Designing a minibinder against small ribosomal subunit protein bS20c

A phenylalanine stood out among the lysines and arginines of the helical site on the target, small ribosomal subunit protein bS20c. All structures and binding outcomes described here were computed, not measured.

Target sequence: MANNKSAKKRILITKRNNLQNRFYKSSVRTLTKRFLSDLETYKISQSNTDKDKLQNGLSSIYSLIDKGYKKNVYHKNTAARKKSKLAALLKAA

Starting minibinder, 86 residues: QKALAKKILKSLSREDREQMKALGAGDDPEAILELGGAAAAKVLDHFDGEDDSEEALEETVKMMEFMARIYTPVRKELLRQIAADQ

At each step, a script edited the working design, meaning the best binder so far.

1. Gly49Asp changed a binder loop whose contacts were unknown, since the starting design could not be placed reliably on the target. Predicted binding was stronger, and the edit was kept. Asp49 made no lasting contact, so the reason was unclear, though negative charge may have suited this basic target.

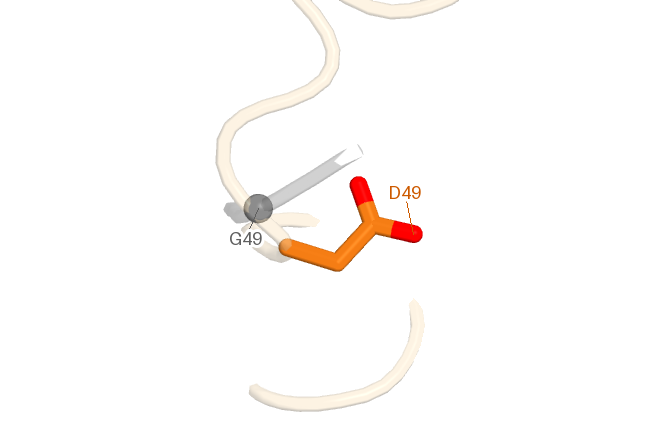
Gly49Asp, with the old residue gray and the new orange; target residues, blue in close-ups, were too distant to draw. Only one of the repeated predictions is pictured each time, with dashes for its possible hydrogen bonds; the text follows the consensus of the predictions, so the two can differ.

2. Glu54Trp replaced a glutamate in binder helix 5 that lay against target Lys8 and formed a salt bridge with it. Predicted binding became far weaker, and the edit was dropped. The binder no longer docked convincingly, perhaps because a bulky ring had replaced a complementary charge.

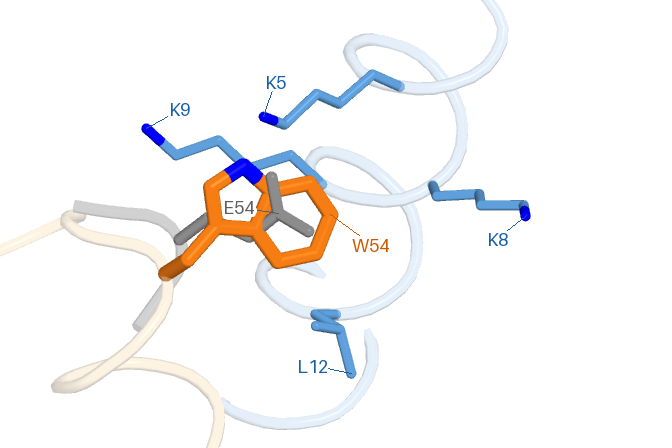
Glu54Trp beside target Lys5, Lys8, Lys9 and Leu12.

3. Ser53Asp, in a loop, and Ala68Glu, in helix 5, changed residues without stable target contacts. Predicted binding was far stronger, and both entered the working design. Asp53 stayed free, while Glu68 rested against target Phe23 and hydrogen-bonded to its backbone. The binder shifted, bringing its Met64 onto Phe23 and giving up contacts from Gly36 to target Ser27 and from Ala38 to target Ser60. Better enclosure of the ring and added negative charge may both have helped, but neither edit was tested alone.

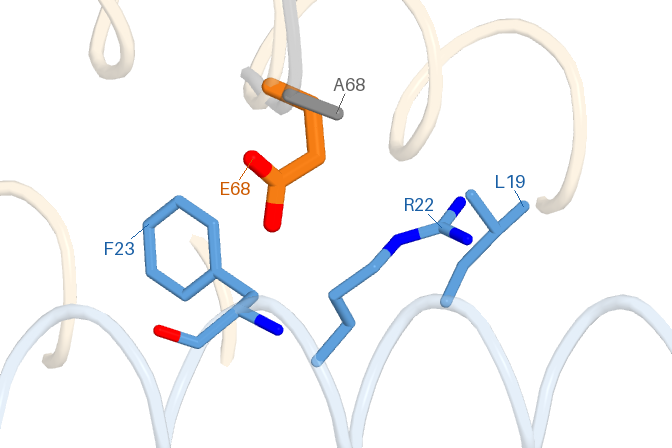
Ala68Glu near target Leu19, Arg22 and Phe23.

4. Leu57Val shortened a helix 5 side chain touching target Lys9, Leu12 and Ile13. Predicted binding was essentially unchanged, and leucine stayed. Valine lost Lys9 but still reached Leu12 and Ile13, suggesting that this hydrophobic patch mattered more.

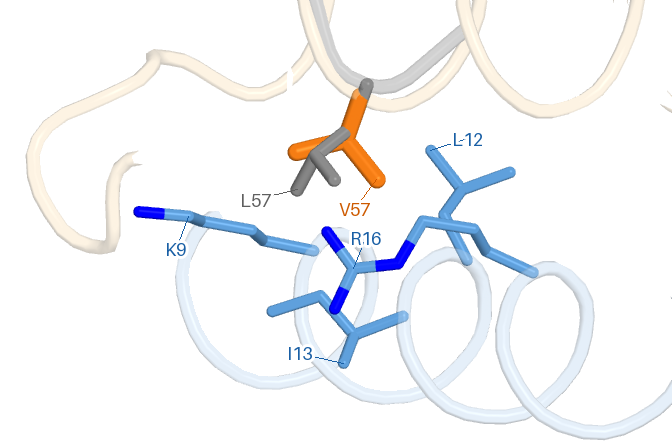
Leu57Val with target Lys9, Leu12, Ile13 and Arg16.

5. Leu78His altered a helix 5 residue nestled against target Thr30 and Arg34. The variant was rejected, with much weaker predicted binding. No reliable arrangement emerged; polar histidine was probably a poor substitute against threonine's methyl group and arginine's aliphatic stem.

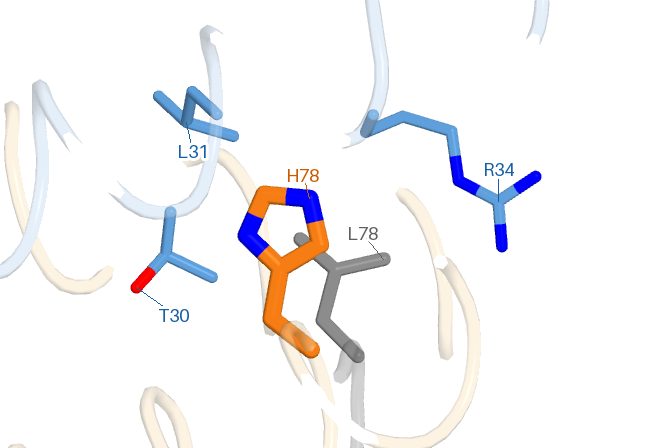
Leu78His, overlaid on the earlier pose, with target Thr30, Leu31 and Arg34.

6. Glu54Tyr and Ile82Tyr changed opposite ends of helix 5, where Glu54 met target Lys8 and Ile82 met target Lys33 and Arg34. Predicted binding weakened sharply, and neither was kept. Tyr54 spread across target Lys5, Lys8, Lys9 and Leu12, and Tyr82 retained isoleucine's partners, but other contacts rearranged, with binder Met64 leaving target Phe23. As in step 2, losing the acid may have hurt, although Tyr82 could have contributed.

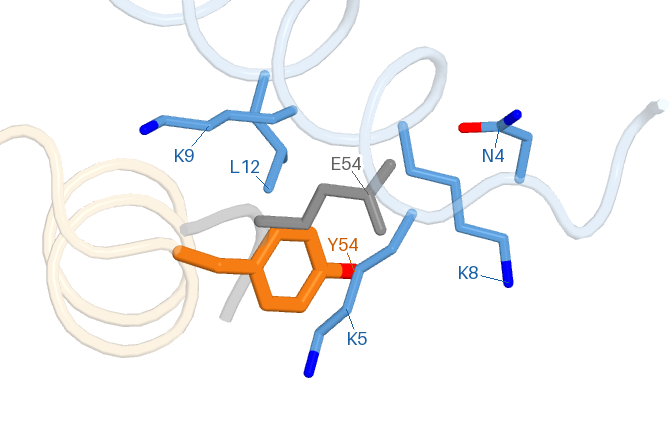
Glu54Tyr beside target Lys5, Lys8, Lys9 and Leu12.

7. Gln19Phe, Asp45Glu and Asp49Gly came together. Gln19, in helix 2, had no regular partner; Asp45, in helix 4, formed a salt bridge with target Lys71; and Asp49 grazed target Arg16. Predicted binding was weaker, so the working design stood. Glu45 only brushed Lys71, while Phe19 and Gly49 held no contacts. The lost bridge and the reversal of step 1 were both plausible causes.

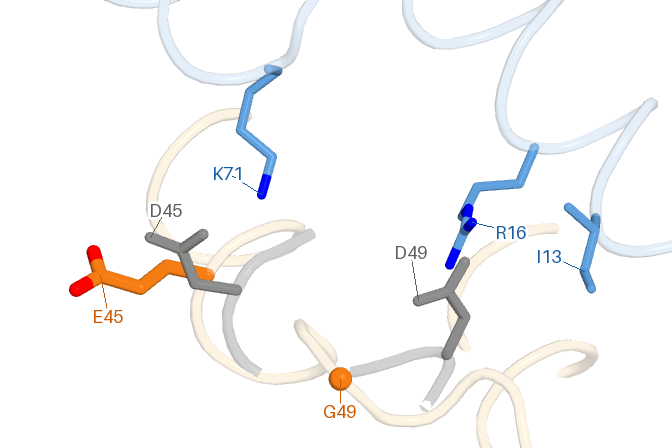
Asp45Glu and Asp49Gly with target Ile13, Arg16 and Lys71.

8. Leu33Gly changed a helix 3 residue touching target Thr30 and Leu31, and Leu44Ala a helix 4 residue touching target Arg16, Gln20 and Lys71. The pair gave far weaker predicted binding and was discarded. Gly33 lost contact, Ala44 met target Tyr24 instead, and binder Met67 left target Phe23. Less buried hydrophobic surface, or a helix loosened by glycine, could explain this.

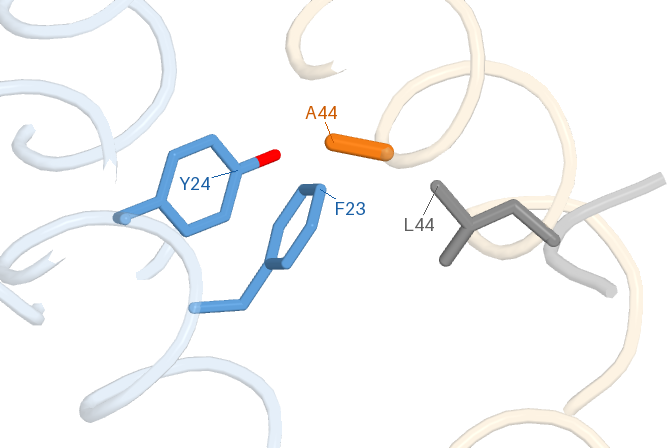
Leu44Ala near target Phe23 and Tyr24, with the old binder overlaid on the new pose.

9. Asp45Glu was paired with Asp52Glu. Asp45 bridged to target Lys71, and the loop backbone of Asp52 hydrogen-bonded to target Lys9. Predicted binding came out much weaker, and both were dropped. Glu52 kept its backbone bond and added a salt bridge to target Arg16, but Glu45 again scarcely reached Lys71. With step 7, this hinted that length mattered at position 45 even when charge was preserved.

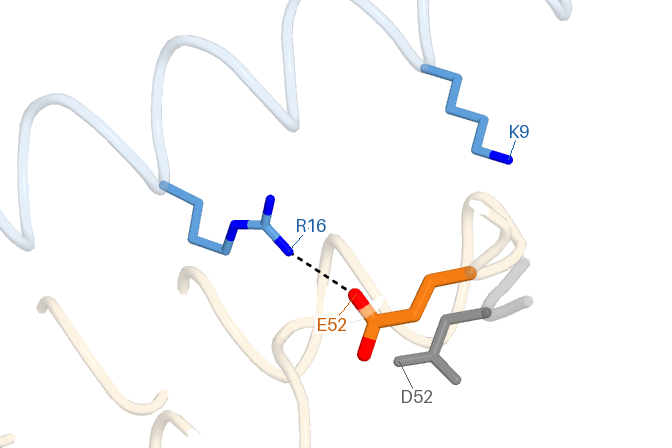
Asp52Glu with target Lys9 and Arg16.

10. Glu34Tyr, Val61Trp and Met67Ile were combined. Loop residue Glu34 touched and hydrogen-bonded to target Ser60; in helix 5, Val61 lay against target Lys15 and Arg16, and Met67 against target Phe23. Predicted binding was far weaker, and none was retained. The complex could not be modelled reliably. Crowding by tryptophan was one possibility, inseparable from the other edits.

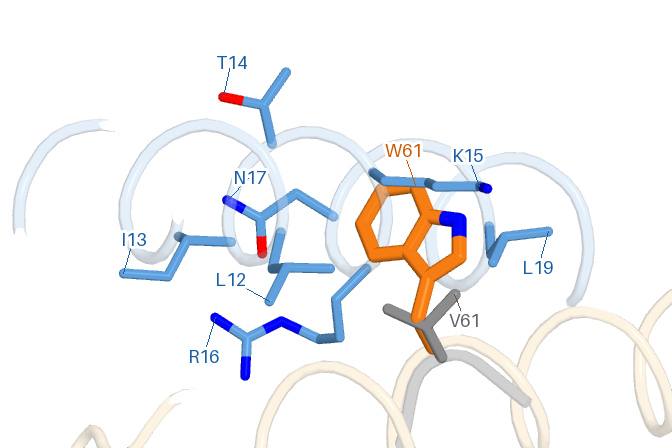
Val61Trp, overlaid on the earlier pose, with target residues including Leu12, Lys15, Arg16 and Leu19.

11. Gly24Ile changed a loop residue without lasting contacts, while Leu57Val again shortened the partner of target Lys9, Leu12 and Ile13. Weaker predicted binding left the working design as it was. Ile24 found no partner, Val57 lost Lys9, and binder Val61 gained Leu12. Since Leu57Val alone had been neutral, the loop may have needed glycine's flexibility.

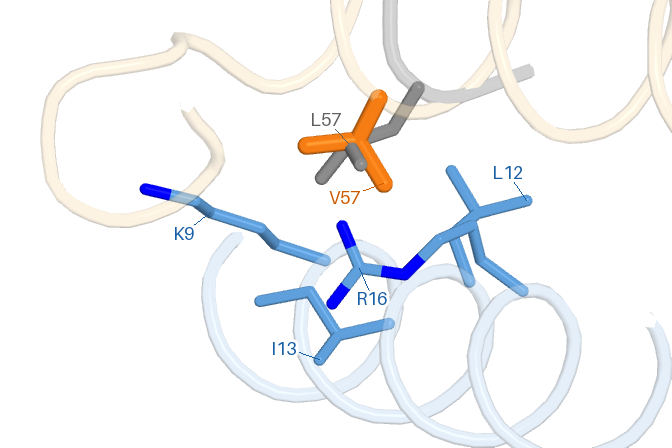
Leu57Val beside target Lys9, Leu12, Ile13 and Arg16.

12. Glu34Gln, Ala40Thr and Val61Ala altered, respectively, the loop contact with target Ser60, a helix 4 contact with target Phe23, and the helix 5 contact with target Lys15 and Arg16. Predicted binding weakened greatly, and the set was rejected. With no dependable complex, the cause remained uncertain, although positions 34 and 61 had also changed in step 10.

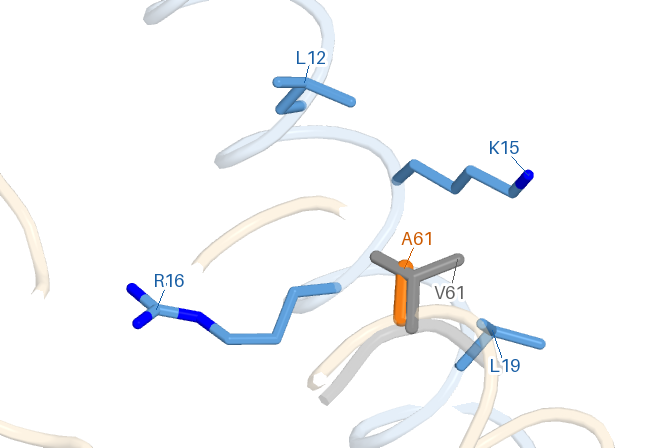
Val61Ala with target Leu12, Lys15, Arg16 and Leu19.

13. Ala25Phe, Ala41Leu and Asp52Glu were made together. Loop residue Ala25 had no stable contact, Ala41 in helix 4 touched target Lys67 and hydrogen-bonded through its backbone to target Tyr24, and Asp52's backbone bonded to target Lys9. Predicted binding grew stronger, and all three were carried forward. Phe25 stayed free, Glu52 kept its bond, and binder Leu78 left target Arg34. Leu41 gave up the Tyr24 bond but covered target Ser63, Leu64 and Lys67. That wider packing was the likeliest benefit, though no variant isolated it.

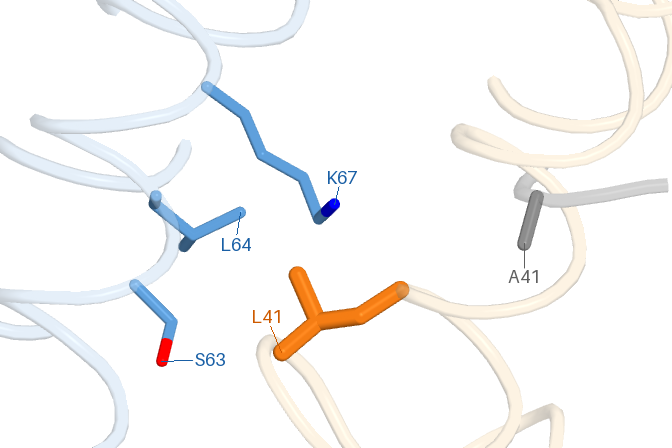
Ala41Leu near target Ser63, Leu64 and Lys67, with the old binder overlaid on the new pose.

14. Thr72Gly removed a helix 5 side chain with no consistent target partner. Predicted binding was much weaker, so threonine stayed. Gly72 also lacked contacts. Binder Arg75 gained a hydrogen bond to target Ser26, but binder Leu35 came away from target Ser27, Thr30 and Leu31. Glycine may have destabilized the helix and disturbed the Leu35 loop.

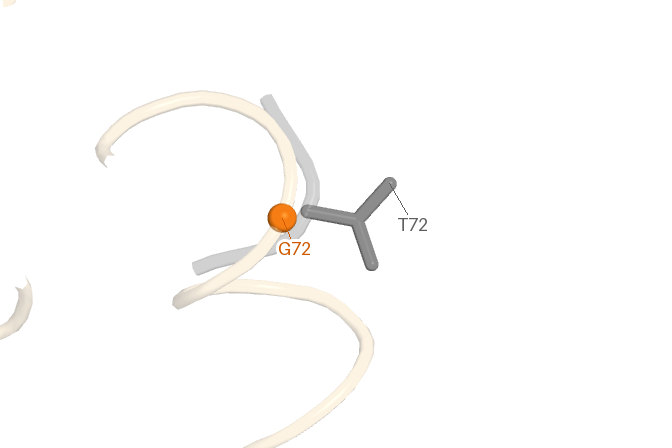
Thr72Gly, with the old binder overlaid on the new pose and no target residue near enough to draw.

15. Gln81Arg changed another helix 5 residue that did not steadily engage the target. It too made predicted binding far weaker and was dropped. Arg81 found no partner, binder Arg75 gained target Phe23, and Leu35 lost the same contacts as in step 14. Long-range charge repulsion was possible, but no direct contact explained the result.

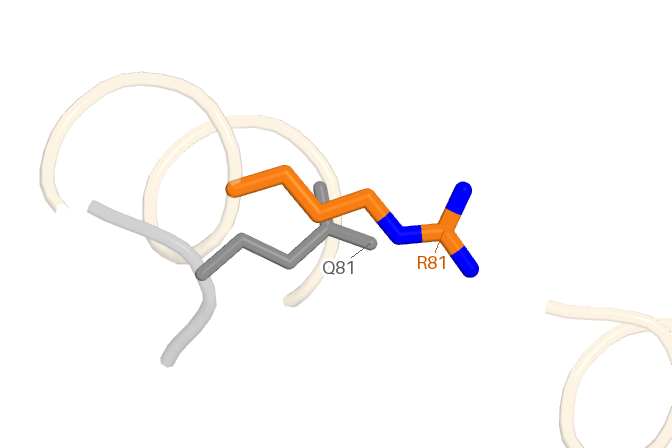
Gln81Arg, with the old binder overlaid on the new pose and no target residue within drawing range.

16. Arg75Leu replaced a helix 5 arginine that lay along target Ser26 and Thr30 and hydrogen-bonded to target Ser27. Far weaker predicted binding ruled it out. Leucine kept the packing but lost the bond, and binder Leu35 again disengaged. Arginine's polar tip probably helped seat this region, so positive charge was not unwelcome everywhere.

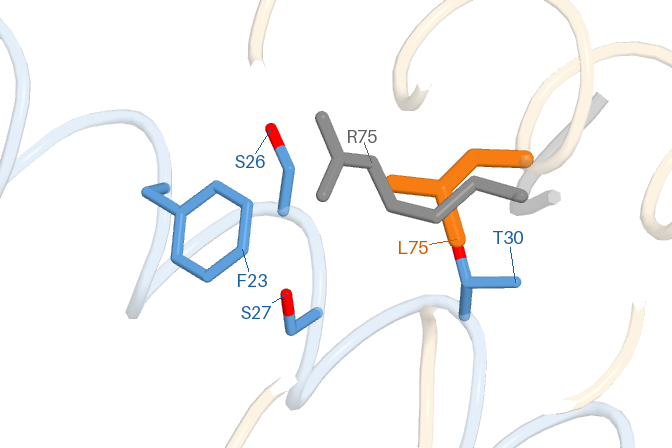
Arg75Leu with target Phe23, Ser26, Ser27 and Thr30.

17. Glu65Arg reversed the charge of a helix 5 residue that formed a salt bridge with target Lys15 and touched target Leu19. Predicted binding was weaker, and glutamate was retained. Arg65 still met Leu19 but sat close to the positive Lys15, making repulsion the likely cause. Binder Gly36 also lost its backbone bond to target Ser60, and binder Glu68 its packing against target Phe23.

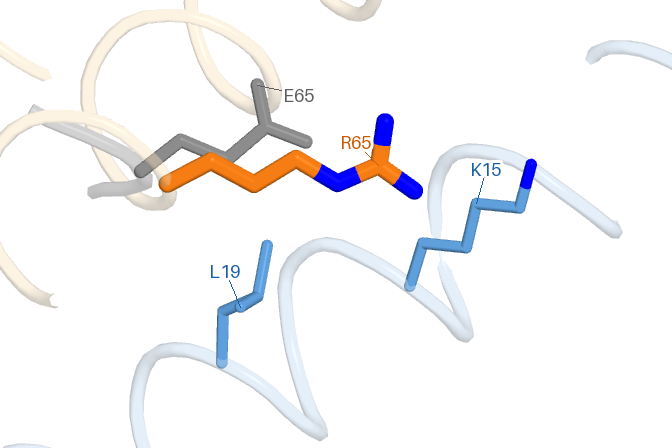
Glu65Arg beside target Lys15 and Leu19.

The best design overall came from step 13 and carried Ala25Phe, Ala41Leu, Gly49Asp, Asp52Glu, Ser53Asp and Ala68Glu. Its predicted binding was far stronger than at the start, and its interface was modelled with confidence.

Final sequence: QKALAKKILKSLSREDREQMKALGFGDDPEAILELGGAAALKVLDHFDDEDEDEEALEETVKMMEFMERIYTPVRKELLRQIAADQ

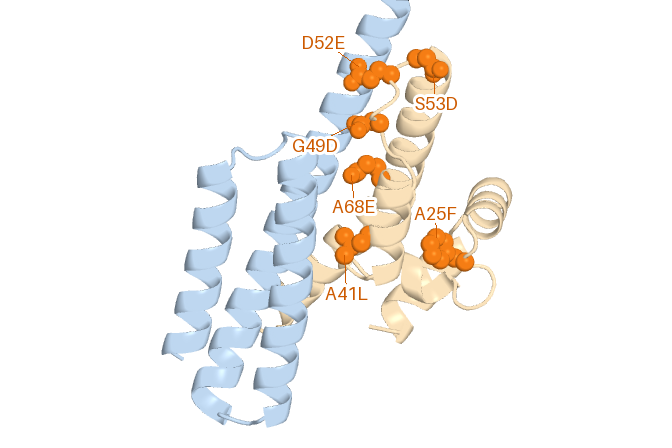
The final complex, with the target pale blue, the binder pale orange and side chains that differ from the start as orange spheres.

The predictions favored a binder that surrounded target Phe23 with sizeable side chains: Leu44, Met64, Met67, Glu68 and Tyr71. Aliphatic binder residues extended the interface, with Leu57 and Val61 on the target stretch from Lys9 to Arg16, Leu35 and Leu78 around target Thr30, and Leu41 by target Leu64. Acids suited binder positions 45, 54 and 65, which in the final model faced target Lys67, Lys8 and Lys15, while position 75 favored arginine, hydrogen-bonded to target Ser27.

The predictions disfavored aromatics at binder position 54, histidine at 78, arginine at 65 or 81, and glycine at helical position 72. Less certainly, because the edits came in groups, they also argued against lengthening Asp45, trimming Leu33 and Leu44, or replacing Gly24, Glu34 or Val61.